Fitting an antibody Fv to the UPF0235 protein S225a_22320

A protein surface that mixes greasy and charged side chains poses two problems at once. A binder has to cover the hydrophobic groups closely, and it has to offer partners to any polar groups it cuts off from water. The site on the UPF0235 protein S225a_22320, from Candidatus Brocadiales, is such a surface, spread over several strands and their neighbouring loops.

The target sequence is: MIIIREVDGGVIVSVKVQPNASKDRVVGMHADQIKIAVTVAPEKGKANKAVIKVLSRLLGIKNSDIQIISGETSRDKKVFIKNISEEDINRVI

The starting binder is an antibody Fv: VH: QVQLLESGAVLARPGTSVKISCKASGFSLIDYTMHWVKQRPGQGLEWIGGNNLNKRKIMYDPKFQGRVTITADTSTSTVFMELSSLRSEDTAVYYCARDNGLSLDYWGQGTLVTVSS VL: DIQMTQSPSSLSASVGDRVTITCKASQDIENGISWYQQKPEKAPKSLIYYAAKLEDGVPSRFSGSGSGTDYTLTISSLQPEDFATYYCLQQYSSLMTFGGGTKVEIK

Computed backbone of the complex, before any changes:
């Protein structure tokens, strides 16, 4: 089960990044995290940009509404998503 | 160039009401929660309440429930706070602040309300 | 509601000193804390969000740390412009609460 925390401005979600994948996509749930595959190598913030892009397309929102707030250099990240509810996340996963 | 511009200082008598405004520019009110914060002279910050315009939900600190009304007019990009039954302890600076969901990232300049005895 | 106990209430320091300010929450707030600086006659300014993230334009001598109930704001080398009052705010709950504030004075 994903750990999603609703806050007054959006949600905070736990993400696990799988780098060097064949395509950028949401893989599914893994150990209470949203697992996101990205094609880029895990370096110089490229994975972070790919994670934001995947979530932006999935949710139909701007990149600027998605912010990595923890784990910028880790495969385990916390991501803030502005003006999105837990229900909105659950509809697309 | 996000800006929050509050209305001018107010001198009020006990038992009356005051309504102060906060005009927002550089962003859309519906994308944010707007808060009001009180600070008595020489004292700390105290949250009054907030209006989440995206969810159309208003929350108040219980200490202010029943005396404060927070409203907004999105057509003028303005939020308001009305405080009724004024007392001497309501003499304070009142700030409006924008909440991005993680912090209060922009603040108004503050409105001094003085309740004369 | 969630109580935020900020300490110390005041401190005296010299330019170049390392300053630490703490906030203790009455329950786990999961990094839902932000820190503010306020100079006399001015509105507060946001410094730190989500316990440890610097707001844009905030000098790197400011840092935040902590987890659970215990959080710290650190100024690694105090500058003249840093003499101010500092506040924490929890936003874990919709009923937000500020800490009592810490006045940092020149000595």

Residues are numbered sequentially along each chain. Binder residues carry a VH or VL label, and the rest belong to the target. All structures and binding effects here are computed, and it would take experiments to confirm them. Each step edits the parent sequence, meaning the best design so far, and is judged against it.

What does VH L102F, a swap of leucine for an aromatic ring in CDR-H3, do? Predicted binding is greatly reduced. VH Leu102 rests against Ile69 and Phe80, whereas the phenylalanine variant cannot be placed on the target with confidence. The larger, more rigid side chain may not fit the space, and the leucine stays.

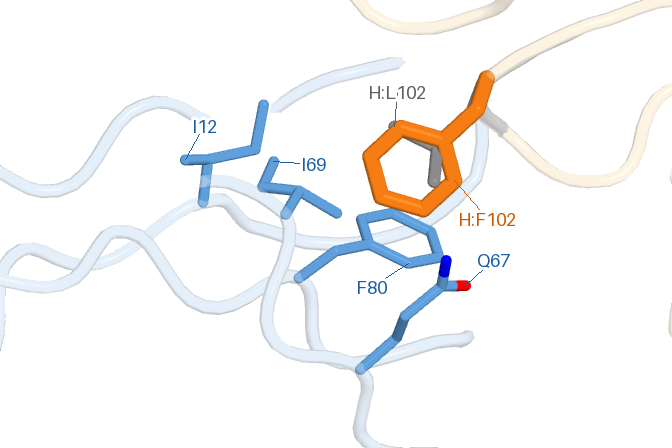
VH L102F is laid onto the parent's pose near Ile12, Gln67, Ile69 and Phe80, with the old side chain gray, the new one orange and target residues blue. The close-ups each come from a single predicted structure, whose polar contacts are dashed; some don't hold up in repeat predictions, and the text doesn't count them.

How does VL E30W fare in CDR-L1? It is predicted to be strongly deleterious. VL Glu30 lies against Arg5, forming a salt bridge with it and a hydrogen bond through its own backbone. With tryptophan there is no reliable model of the complex. Lost charge pairing, added bulk or both could be responsible.

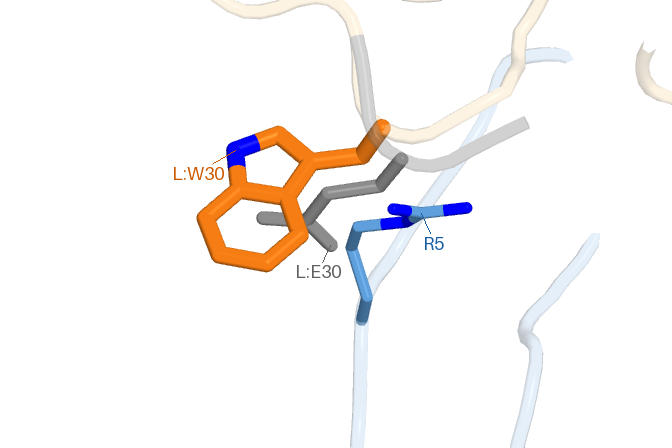
VL E30W is shown beside the target's Arg5.

What happens when VL G32L adds a side chain to the same loop? The modelled interface improves greatly. VL Gly32 only grazes Arg5, but leucine reaches Val7 and Ile12. Covering these hydrophobic residues appears to outweigh a cost nearby, where VL Glu30 loses its packing and backbone hydrogen bond with Arg5. The edit enters the parent sequence.

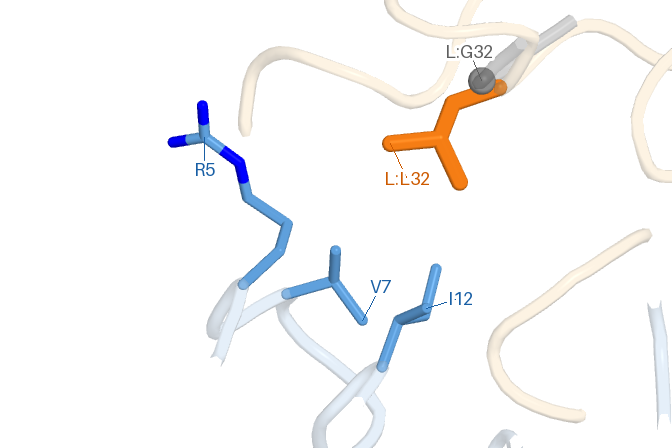
VL G32L is shown with the target's Arg5, Val7 and Ile12.

Does VL K53R, exchanging one positive residue for another in CDR-L2, matter? Predicted binding is essentially unchanged. VL Lys53 already touches Ile69 and makes a salt bridge with Glu72. Arginine does both and adds hydrogen bonds to the backbone of Ile68 and Ile69, while VL Tyr50 picks up contact with Ile12. The new bonds may only repay the cost of displacing water. Lysine is retained.

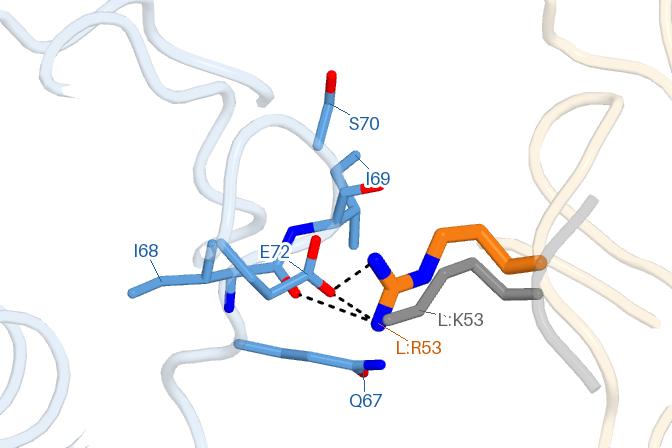
VL K53R is shown with the target's Gln67, Ile68, Ile69, Ser70 and Glu72.

What about VL Y50L, also in CDR-L2? The modelled interface deteriorates sharply. In the parent sequence VL Tyr50 lies against Ile69, and with leucine no convincing bound arrangement emerges. Hydrophobic character alone seems insufficient here, perhaps because a branched side chain cannot reproduce the broad face of a ring.

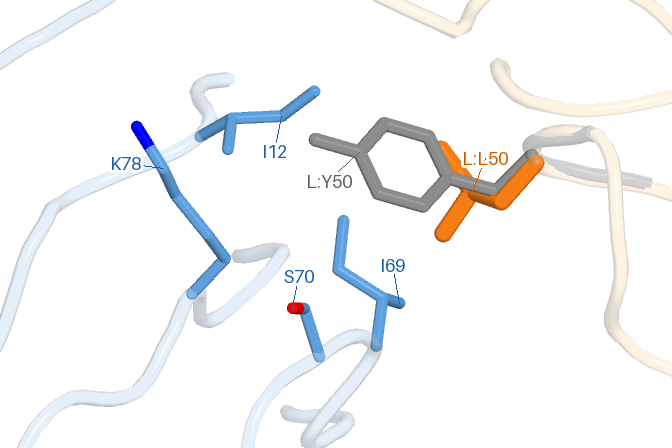
VL Y50L is laid onto the parent's pose among the target's Ile12, Ile69, Ser70 and Lys78.

How does the adjacent framework position respond to VL Y49K? Predicted binding is reduced. VL Tyr49 both hydrogen bonds to Gln67 and packs against it, and lysine keeps only the hydrogen bond. Elsewhere, VL Tyr50 gains contact with Ile12 and VL Lys53 bonds to the Ile68 backbone, but these apparently do not make up for the ring. The edit is dropped.

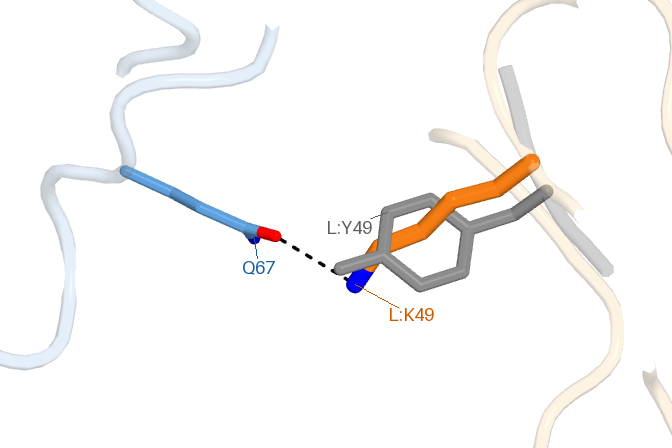
VL Y49K is shown beside the target's Gln67.

What comes of VL Y50M, which offers a flexible hydrophobic chain? This edit is predicted to be highly deleterious. The tyrosine that meets Ile69 is gone, and the variant has no dependable position on the target. Methionine adapts its shape more readily than leucine, so branching alone is unlikely to explain the earlier result.

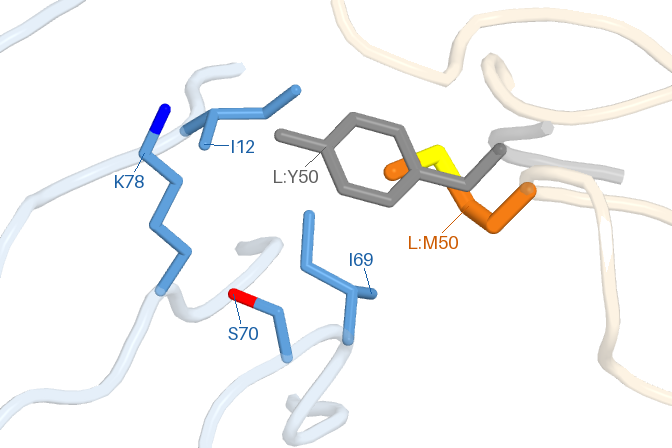
VL Y50M is shown with the target's Ile12, Ile69, Ser70 and Lys78.

What follows from removing a CDR-H2 side chain with VH N54G? The modelled interface deteriorates. VH Asn54 sits against Asn83 in a target loop, while glycine makes no lasting contact. Losing that packing is the simplest explanation, though glycine may also loosen the binder's loop.

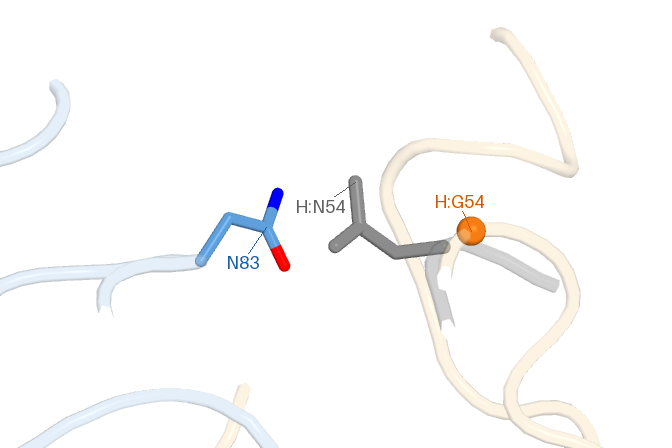
VH N54G is shown beside the target's Asn83.

How does a positive charge fare in VL Y50R? Predicted binding is reduced by a wide margin. Where tyrosine covers Ile69, arginine yields no trustworthy complex, so its contacts cannot be read. Three chemically different replacements now suggest that this position depends on the shape of the tyrosine ring, which stays.

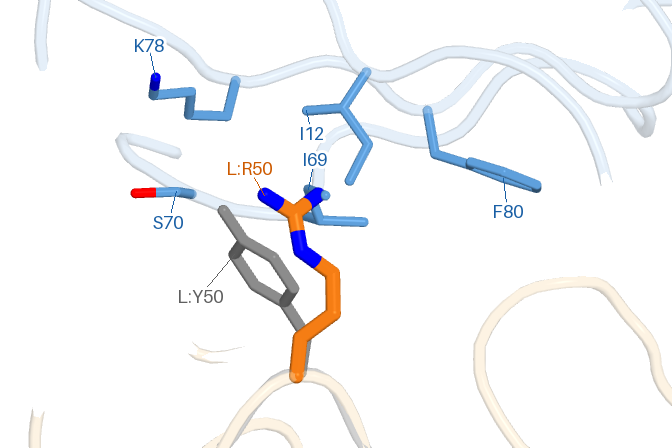
VL Y50R is laid onto the parent's pose near the target's Ile12, Ile69, Ser70, Lys78 and Phe80.

What does the small amide of VL Y49N do? It is predicted to be deleterious. Asparagine seems too short to reach Gln67 consistently, and both the hydrogen bond and the packing disappear. VL Tyr50 and VL Lys53 gain the same contacts as with VL Y49K, again without rescuing the design. The parent sequence keeps VL Tyr49.

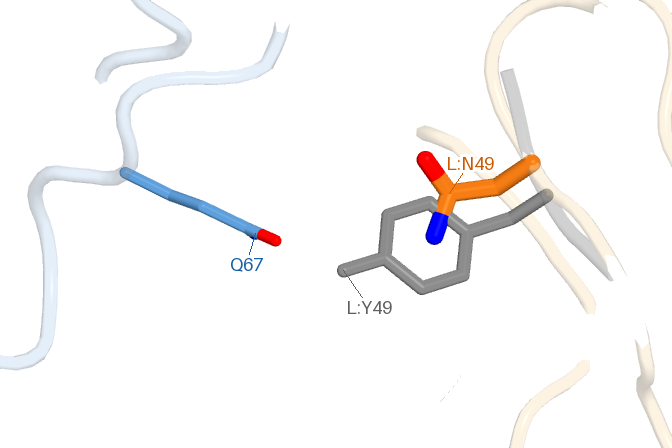
VL Y49N is shown beside the target's Gln67.

And if VH N54Q lengthens the CDR-H2 amide by one carbon? Predicted binding is reduced. Glutamine touches Asn83 just as asparagine does, so the contacts do not explain the difference. One possibility is that the more flexible chain costs more to hold in place.

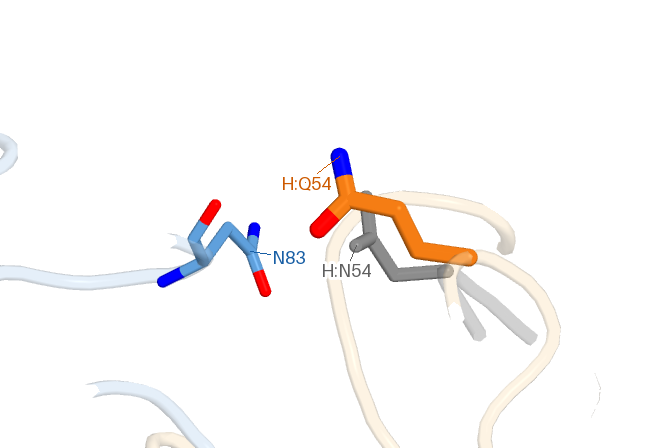
VH N54Q is shown beside the target's Asn83.

What does VH N54H make of the same position? This edit is predicted to be beneficial. Histidine also lies against Asn83, and across the interface VL Tyr50 gains contact with Ile12. A compact polar ring may fit better than either amide, although the shared contact with Asn83 cannot establish that. VH His54 joins the parent sequence.

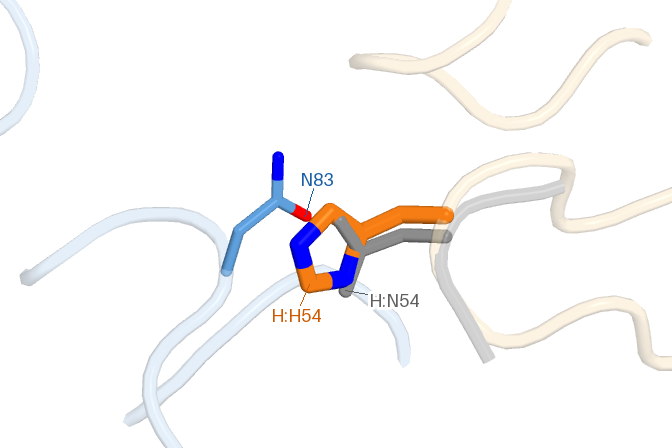
VH N54H is shown beside the target's Asn83.

How does CDR-L3 take VL Y92L? Predicted binding is improved. VL Tyr92 hydrogen bonds to Arg5 and packs against it, and leucine keeps just the packing. Meanwhile VL Leu32, which by now touches Val7 rather than Ile12, trades the first for the second. The smaller side chain may let this region settle more comfortably, and the hydrogen bond appears dispensable. The edit is carried forward.

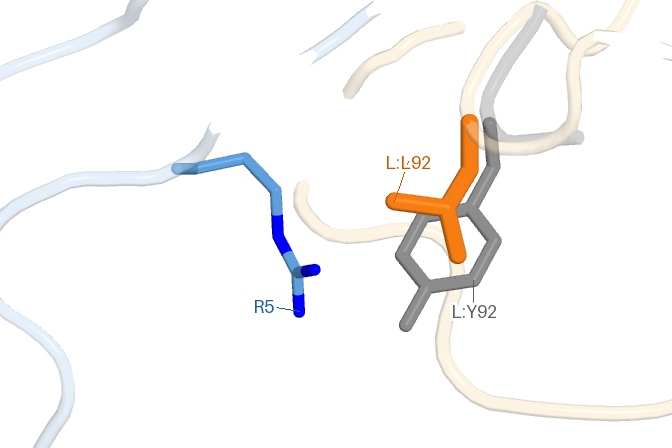
VL Y92L is shown beside the target's Arg5.

Does moving the side-chain branch with VL L92I make a difference? It is predicted to be about neutral. Leucine rests against Arg5, while isoleucine only brushes Arg5 and Val7. Close packing on the arginine therefore seems not to be critical at this position. The parent sequence keeps leucine.

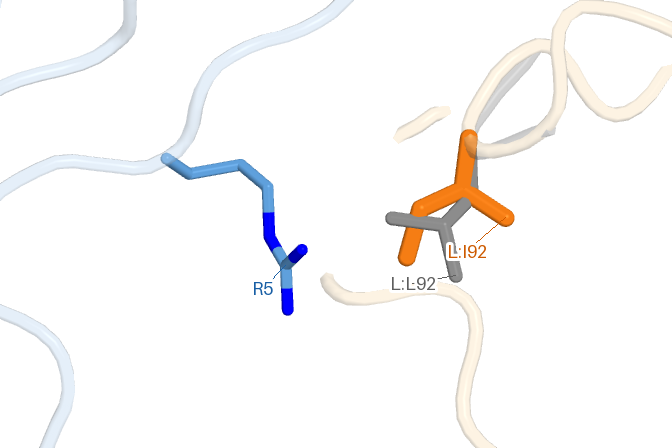
VL L92I is shown beside the target's Arg5.

What does the same exchange do in CDR-H3, as VH L102I? The modelled interface deteriorates. Both side chains touch Phe80, but VL Lys53 loses its packing against Ile69, and VL Tyr50 gains contacts with Ser70 and Lys78. Branching closer to the backbone may shift how the Fv sits. Together with the phenylalanine result, this suggests a position sensitive to shape, and leucine remains.

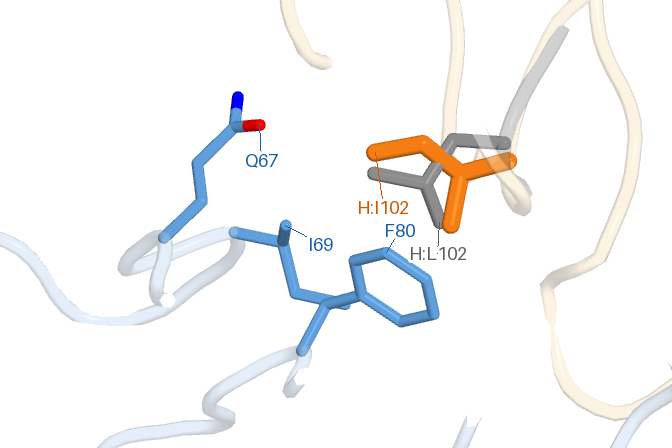
VH L102I is shown with the target's Gln67, Ile69 and Phe80.

The best design overall carries VH N54H and VL G32L/Y92L. Its predicted binding is greatly improved over the start, and its interface is modelled with confidence.

Its sequence is: VH: QVQLLESGAVLARPGTSVKISCKASGFSLIDYTMHWVKQRPGQGLEWIGGNNLHKRKIMYDPKFQGRVTITADTSTSTVFMELSSLRSEDTAVYYCARDNGLSLDYWGQGTLVTVSS VL: DIQMTQSPSSLSASVGDRVTITCKASQDIENLISWYQQKPEKAPKSLIYYAAKLEDGVPSRFSGSGSGTDYTLTISSLQPEDFATYYCLQQLSSLMTFGGGTKVEIK

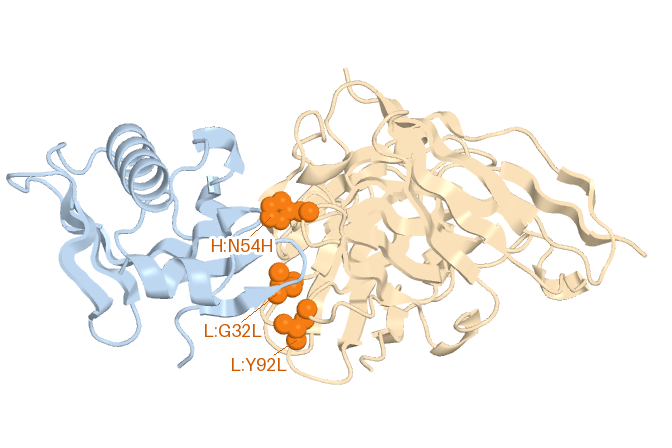
The final complex is shown with the target pale blue, the binder pale orange and the side chains from VH N54H and VL G32L/Y92L as orange spheres.

For this target, the predictions favor well-fitted hydrophobic cover across the strands. That means leucine at VL 32 against Ile12, the largest single gain, along with tyrosine at VL 50 over Ile12 and Ile69 and leucine at VH 102 against Phe80. Around these, they favor tyrosine at VL 49 to reach Gln67, histidine at VH 54 against Asn83, and leucine or isoleucine at VL 92 near Arg5.

The favored design also pairs VL Glu30 with Arg5 and a positive residue at VL 53, either lysine or arginine, with Glu72. VH Thr33, Asn52 and Lys55, all on the heavy chain, hydrogen bond to the target's Asp8. The backbone of VH Asp31 bonds to Lys82 and Asn83, and VH Tyr32 rests on Lys82. No step tests these heavy-chain contacts, or the possible repulsion between VH Asp99 and Asp8.

The predictions argue against replacing the tyrosines at VL 49 and VL 50 with the nonaromatic residues tried, putting tryptophan at VL 30, using glycine or glutamine at VH 54, and making VH 102 bulkier or differently branched. They favor side chains of the fitting size and shape, and an extra hydrogen bond is no guarantee of better predicted binding.